Target, ADP-ribosylation factor-like protein 4C: MGNISSNISAFQSLHIVMLGLDSAGKTTVLYRLKFNEFVNTVPTIGFNTEKIKLSNGTAKGISCHFWDVGGQEKLRPLWKSYSRCTDGIIYVVDSVDVDRLEEAKTELHKVTKFAENQGTPLLVIANKQDLPKSLPVAEIEKQLALHELIPATTYHVQPACAIIGEGLTEGMDKLYEMILKRRKSLKQKKKR

Starting design, a 63-residue minibinder: SEEEEEERELIYEIKELHVELYNNGGNDPEEIREIKRAIKKLSKFGDPEAVKEMEQVLEIIQQ

Folding the sequences together gives this model.
Amino acid sequence: MGNISSNISAFQSLHIVMLGLDSAGKTTVLYRLKFNEFVNTVPTIGFNTEKIKLSNGTAKGISCHFWDVGGQEKLRPLWKSYSRCTDGIIYVVDSVDVDRLEEAKTELHKVTKFAENQGTPLLVIANKQDLPKSLPVAEIEKQLALHELIPATTYHVQPACAIIGEGLTEGMDKLYEMILKRRKSLKQKKKR
Amino acid sequence: SEEEEEERELIYEIKELHVELYNNGGNDPEEIREIKRAIKKLSKFGDPEAVKEMEQVLEIIQQ
Repeated sequence: MGNISSNISAFQSLHIVMLGLDSAGKTTVLYRLKFNEFVNTVPTIGFNTEKIKLSNGTAKGISCHFWDVGGQEKLRPLWKSYSRCTDGIIYVVDSVDVDRLEEAKTELHKVTKFAENQGTPLLVIANKQDLPKSLPVAEIEKQLALHELIPATTYHVQPACAIIGEGLTEGMDKLYEMILKRRKSLKQKKKR
Repeated sequence: SEEEEEERELIYEIKELHVELYNNGGNDPEEIREIKRAIKKLSKFGDPEAVKEMEQVLEIIQQ
């Protein structure tokens, strides 16, 4: 890291973990980011990892390592381990699966409350917003109790439809902004 | 610091090895040995929680 750089350079990789309950659409988000088009995917039942150079938005040209960890109950213990040493967390939520929102809340709060994850920026992707029964972002934010994460965890809730690709560039831009802001803050605390 | 960066890079290496083992069926003994060697290197950084976490992942993959 150079003395004159306060921003992430194009040669640095960001490490981002993708979490969410099974069937929320995590793998679709991942491959939409990779290919800029819909790819018919099989849900991740274990691990995926992808190196993606972002092609759109203010984060264009930034290399990201995405760690896509399966959302089944058996694999959720891995979420703590795989969120360690990440620059950001993406949490994908099914906006129409109202019956599972309490479960999604519980698992999200477990991950963000680990000491190792304190301060890691959080992007919540409210997926499947194209469906007529989807909950609005404000209701998703309320039911996930995201206000309880402040001030330790900064977050953004992004309405999205991964199949169409809507919302993903905007969400990644916001996540990138939060990552940069955190890195600046950490550098300034170190100087003090 | 250099040591923090070295630990961080090793954790990323172990994560990649976990993914490889999982994708190859979870039972390849050579891949398992490689992961165990990397975790042993990790133990030299004095972060036993990280070591425990990386070992837990290895156990889950082999189930």

The binder laid helices 1 and 3 across a site built from target strands, loops and a helical segment. Target residues F47, W67, L78 and Y82 formed a largely hydrophobic surface, bordered by K80, S81, R84 and C85. All structures and binding effects described here were computed, and none was measured. Each variant was made from the best design so far, called the incumbent, and compared with it.

## Variant 1: position 52

The first edit was K to R at position 52, where the helix 3 lysine had no lasting contact with the target. The variant came out level in the prediction and was not kept. The arginine was likewise unengaged, which probably explains the tie.

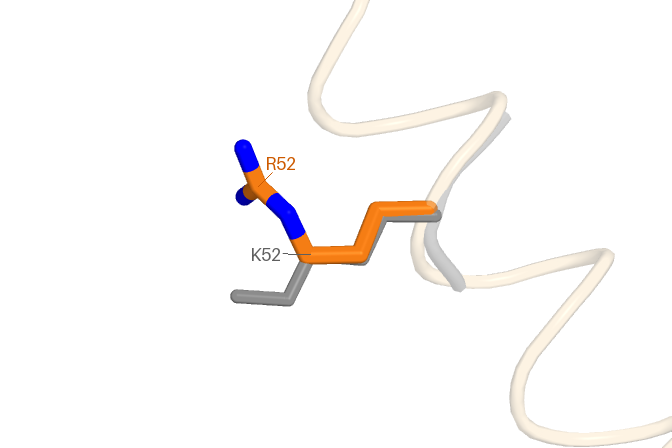
K to R at position 52, with the old side chain gray and the new one orange; target residues, blue in close-ups, are too distant to appear. Throughout, dashed lines are the polar contacts of just the one model drawn; the discussion ignores those that don't recur across predictions.

## Variant 2: position 54

M to F at position 54 replaced a helix 3 methionine that only grazed target S81. This variant came out ahead in the prediction and became the incumbent. The phenylalanine rested against target S81 and R84, suggesting that a rigid ring covered this surface better than a flexible chain.

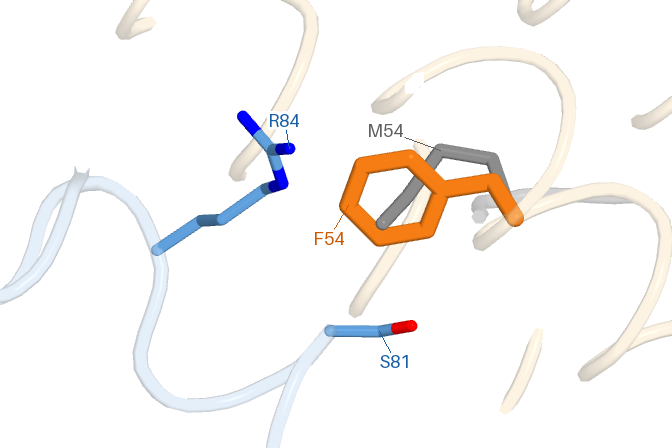
M to F at position 54, beside target S81 and R84.

## Variant 3: position 60

Near the end of helix 3, I to A at position 60 shortened a side chain that lay against target L78. The prediction put the variant behind. Alanine made no persistent contact, so the likely cost was lost hydrophobic packing.

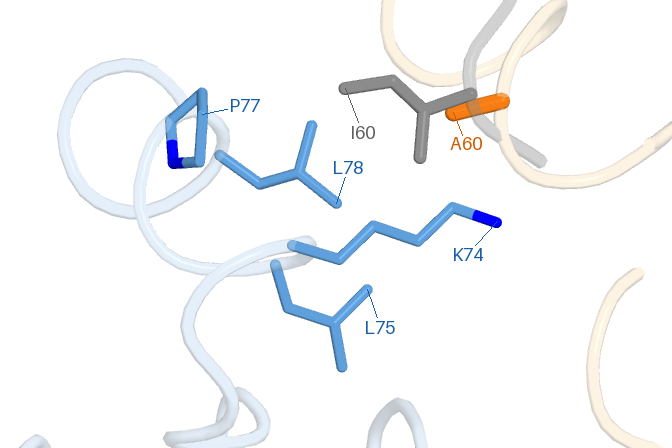
I to A at position 60, with target K74, L75, P77 and L78.

## Variant 4: position 53

E to Y at position 53 replaced a helix 3 glutamate that formed salt bridges with target K80 and R84. The variant fell far behind in the prediction. It could not be placed on the target with confidence, so its contacts were unknown, but losing the acid between two basic residues was a plausible cause.

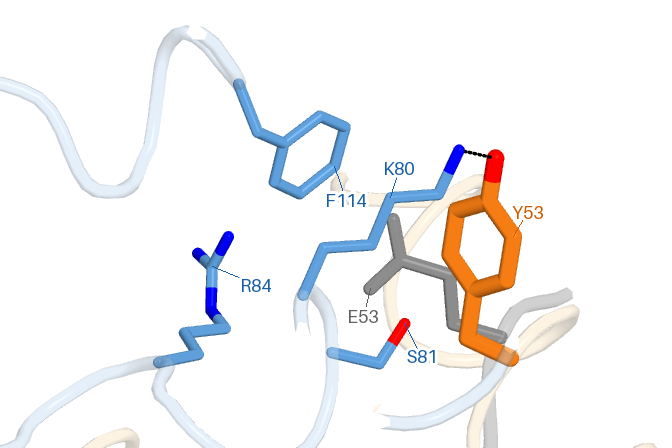
E to Y at position 53, near target K80, S81, R84 and F114.

## Variant 5: position 50

A to Y at position 50 enlarged a helix 3 residue that sat against target R84. In the prediction, this variant came out behind. The tyrosine touched R84 and hydrogen-bonded to its backbone, but binder F54 lost contact with that arginine. The larger ring may have disturbed the neighbouring packing.

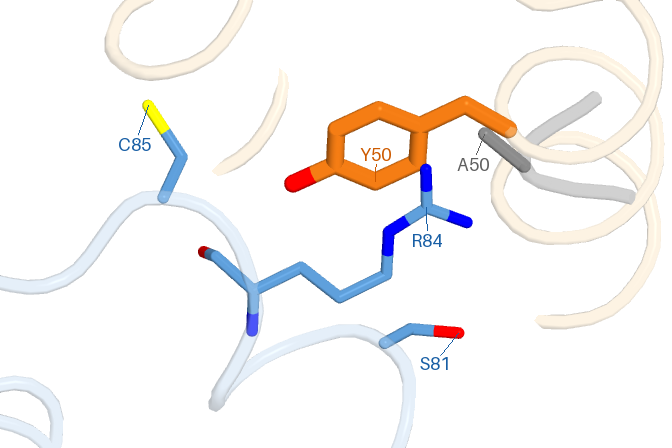
A to Y at position 50, with target S81, R84 and C85.

## Variant 6: position 53

E to R at position 53 reversed the charge of the residue paired with target K80 and R84. The result trailed far behind the incumbent in the prediction. No reliable binding arrangement emerged, probably because arginine replaced attraction to the basic patch with repulsion.

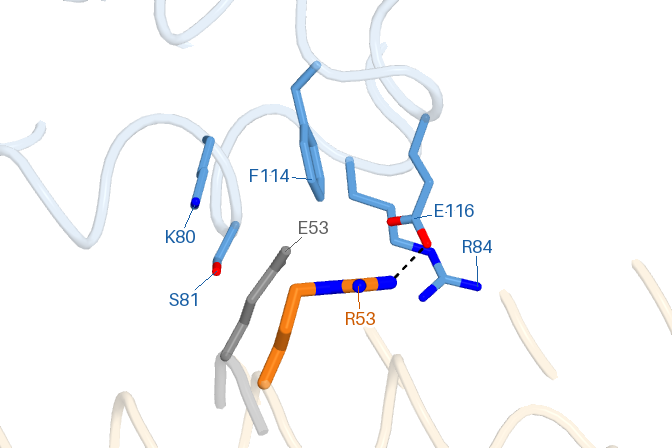
E to R at position 53, among target K80, S81, R84, F114 and E116.

## Variant 7: positions 12 and 50

Y to L at position 12 was combined with A to D at position 50. The helix 1 tyrosine had touched target H15 and C85 and hydrogen-bonded to the C85 backbone, while the alanine had met target R84. Together the edits came out behind in the prediction.

Leucine kept the packing but could not supply the hydrogen bond. The aspartate formed a salt bridge with target R84, while binder D47 and F54 lost their contacts with that arginine and binder E53 lost its bridge to target K80. The new charge pair may simply have displaced existing ones, although neither edit was tested alone.

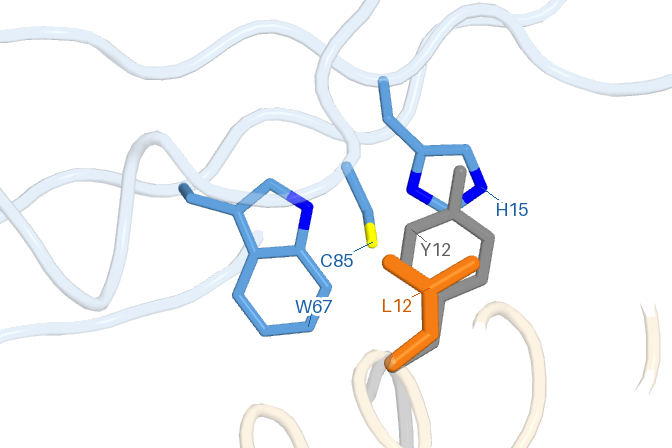
Y to L at position 12, beside target H15, W67 and C85.

## Variant 8: position 54

F to Y at position 54 added a hydroxyl to the ring lying against target S81 and R84. This left the variant behind in the prediction. Tyrosine retained both contacts and gained a hydrogen bond to the S81 backbone, so the contacts did not explain the result. One possibility is that the bond did not repay the cost of taking the hydroxyl out of water.

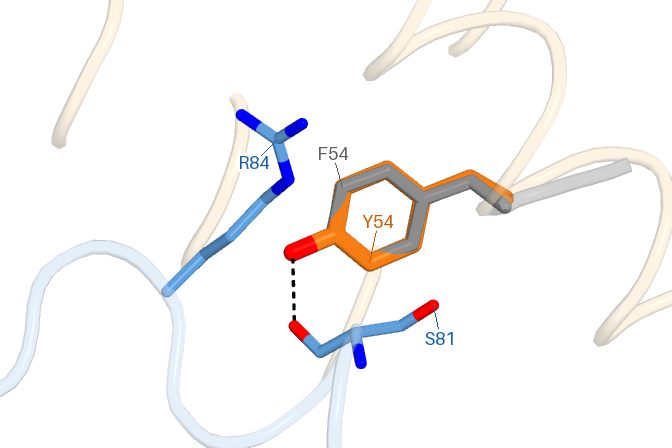
F to Y at position 54, with target S81 and R84.

## Variant 9: positions 23 and 57

This variant carried N to H at position 23 and V to A at position 57. The asparagine, on helix 1, had only brushed target F47, and the valine, on helix 3, had contacted target L78 and Y82. The pair came out ahead in the prediction, and both edits were carried forward.

The histidine hydrogen-bonded to the backbone of target F47 and to target N48, while alanine kept only the L78 contact. Binder E49 also gained a salt bridge with target K80, and binder I60 reached target K74. The new hydrogen bonds offered a likely explanation, but this variant did not separate the edits.

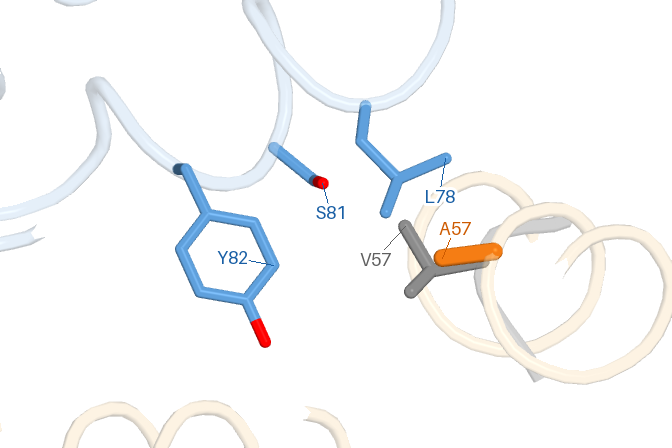
V to A at position 57, near target L78, S81 and Y82.

## Variant 10: position 23

H to Y at position 23 exchanged the histidine bonded to target N48 and the F47 backbone for a larger ring. The prediction placed it behind the incumbent. Tyrosine kept only the N48 bond, and binder A57 and I60 lost contact with target L78 and K74, respectively. Histidine's size and ring nitrogens probably suited the backbone bond better.

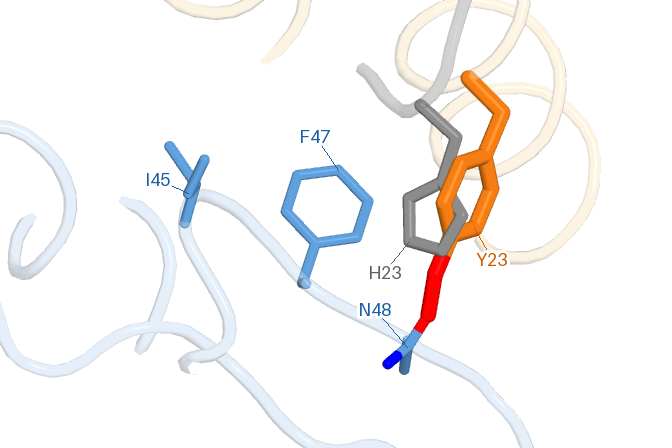
H to Y at position 23, with target I45, F47 and N48.

## Variant 11: position 16

E to Q at position 16 neutralized a helix 1 residue resting on target W67. The variant finished about even in the prediction, and the incumbent stayed. Glutamine only skimmed target T49, H65 and W67, and binder H23 lost its bond to target N48. Neither that bond nor the charge at position 16 appeared essential.

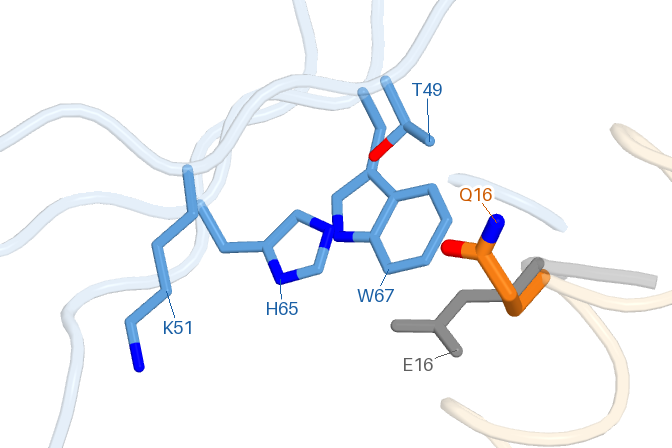
E to Q at position 16, near target T49, K51, H65 and W67.

## Variant 12: position 53

E to W at position 53 replaced the glutamate that bridged target K80 and R84 and lay near the like-charged target E116. In the prediction, the variant came out far behind. Tryptophan lay against target K80 and S81, but the salt bridges were gone, as was the one from binder E49. Binder F54 and A57 also lost packing. Aromatic bulk was apparently no substitute for negative charge here.

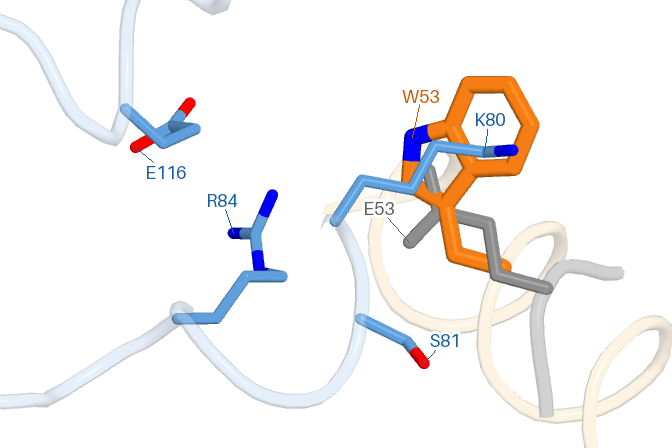
E to W at position 53, with target K80, S81, R84 and E116.

## Variant 13: position 18

H to G at position 18 removed a helix 1 side chain that touched target F47 and hydrogen-bonded to target Y82. The variant came out far ahead in the prediction and became the incumbent.

Glycine made only glancing contact with those residues, and binder A57 and I60 lost contact with target L78 and K74, respectively. The contacts did not explain the gain, and glycine usually destabilizes helices. The histidine may have crowded the target's aromatic rings or been costly to bury.

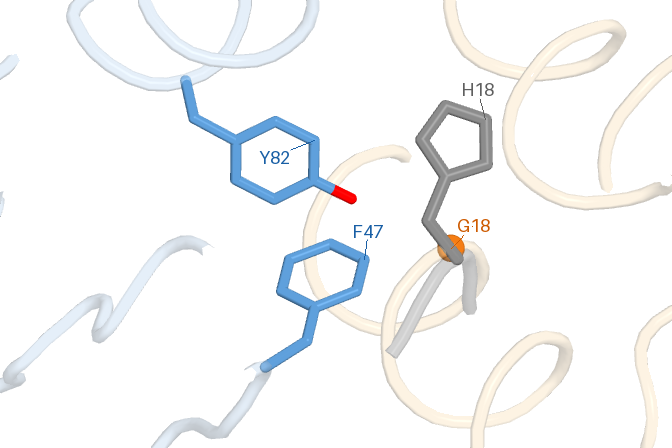
H to G at position 18, beside target F47 and Y82.

## Variant 14: position 57

A to V at position 57 restored the original residue where alanine now scarcely reached target L78 and S81. The two designs came out level in the prediction, so alanine stayed. Valine contacted target L78 and Y82, but binder I61 lost target F47 and L78, perhaps an even trade. The tie suggested that binder H23 had supplied the gain in variant 9.

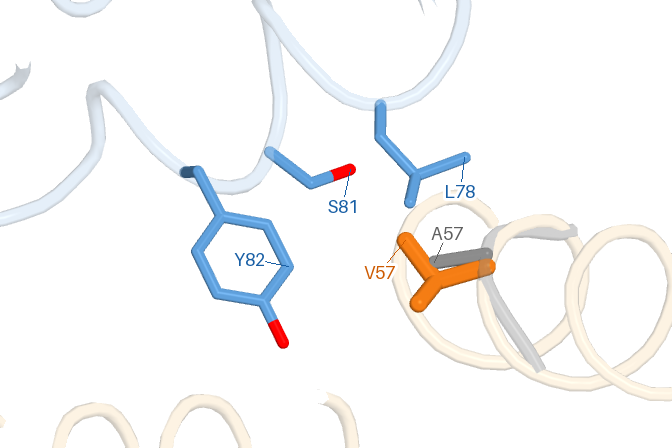
A to V at position 57, with target L78, S81 and Y82.

## Variant 15: position 15

K to F at position 15 replaced a helix 1 lysine that lay along target W67 and Y82 and hydrogen-bonded to the target backbone at Y82 and R84. The variant ended up behind in the prediction. Phenylalanine kept the packing and the bond from its own backbone to Y82, and it reached target S81. However, the side-chain hydrogen bonds disappeared, as did contacts made by binder I11 and A50. Lysine probably fitted because it combines a nonpolar stem with a hydrogen-bonding tip.

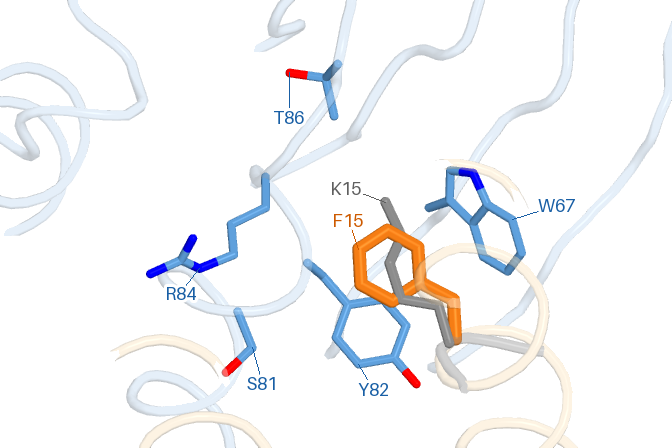
K to F at position 15, among target W67, S81, Y82, R84 and T86.

## Variant 16: positions 11 and 54

I to W at position 11 accompanied F to T at position 54. The helix 1 isoleucine had touched target C85, and the phenylalanine had covered target S81 and R84. The combination came out behind in the prediction. Tryptophan reached both R84 and C85, but threonine merely grazed S81, and binder E53 lost its bridge to target K80. Losing the ring at position 54 was a plausible cause, though the tryptophan could also have contributed.

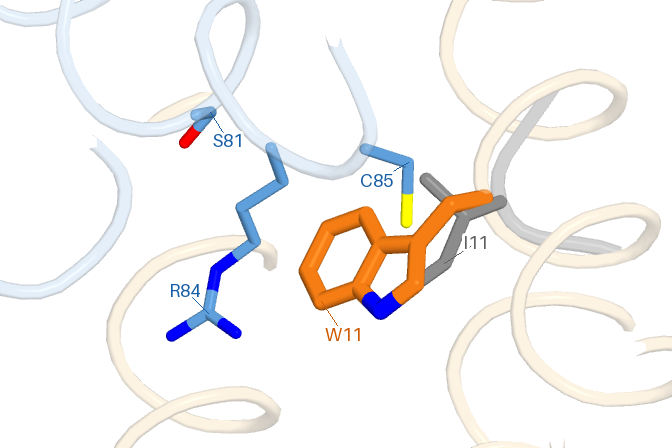
I to W at position 11, near target S81, R84 and C85.

## Variant 17: positions 19 and 53

V to I at position 19 was paired with E to D at position 53. The helix 1 valine had contacted target F47, N48 and T49, and the glutamate had bridged target K80 and R84. Neither ahead nor behind in the prediction, the variant was not kept. Isoleucine added contacts with target W67 and Y82, and aspartate preserved both salt bridges. Charge seemed to matter more than length at position 53, although the edits could have offset each other.

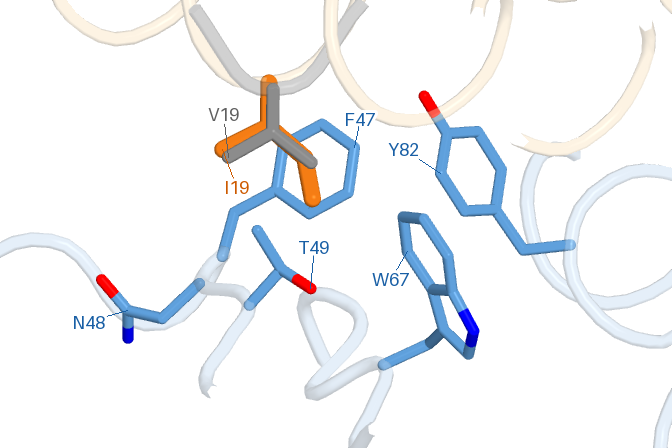
V to I at position 19, with target F47, N48, T49, W67 and Y82.

## Variant 18: positions 12 and 15

Y to M at position 12 was made with K to F at position 15. The tyrosine had touched target H15 and C85, the lysine had touched target W67 and Y82, and both side chains had bonded to the target backbone. The prediction put this variant behind. Methionine met target H15 and W67, and phenylalanine met target W67, S81 and Y82, but neither side chain made those bonds. New links from binder R8 to target C85 and D87 apparently did not compensate.

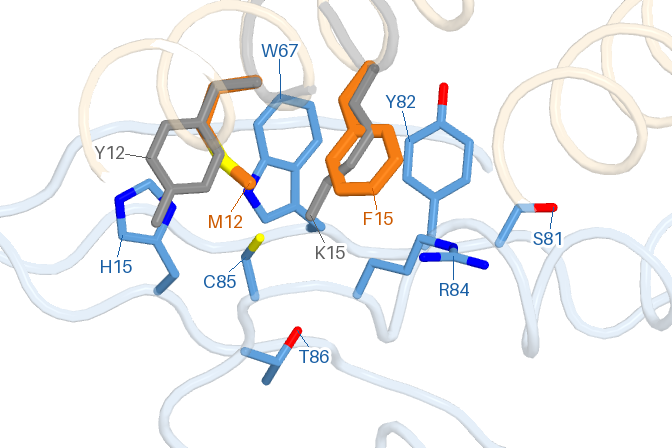
Y to M at position 12 and K to F at position 15, with target residues including H15, W67, Y82, R84 and C85.

## Final design and target preferences

The best design overall was variant 13: SEEEEEERELIYEIKELGVELYHNGGNDPEEIREIKRAIKKLSKFGDPEAVKEFEQALEIIQQ

It came out far ahead of the start in the prediction, with a confidently modelled interface. It carried H to G at position 18, N to H at position 23, M to F at position 54 and V to A at position 57.

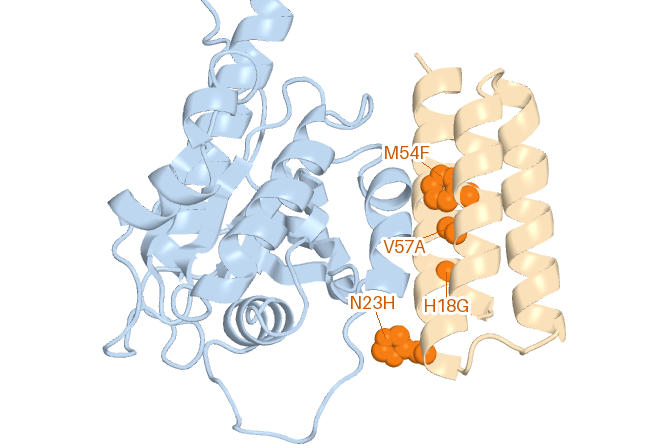
The final complex, with the target pale blue, the binder pale orange and the side chains that differ from the start as orange spheres.

On binder helix 3, the predictions favored an acid at position 53 facing target K80 and R84, phenylalanine at 54, a small residue at 50 and a sizeable hydrophobic side chain at 60 against target L78. Position 57 accepted alanine or valine. On helix 1, they favored glycine at 18 and side chains able to bond to the target backbone: K15, H23 and probably Y12, which was changed only alongside other edits. Binder V19 and Y22 covered target F47 in the final model, though their importance was not isolated.

The predictions most strongly disfavored an aromatic or basic residue at position 53. They also disfavored tyrosine at 23, 50 or 54, phenylalanine at 15 and alanine at 60. Added contacts alone were a poor guide to predicted binding, especially when they came at the expense of salt bridges or hydrogen bonds to the target backbone.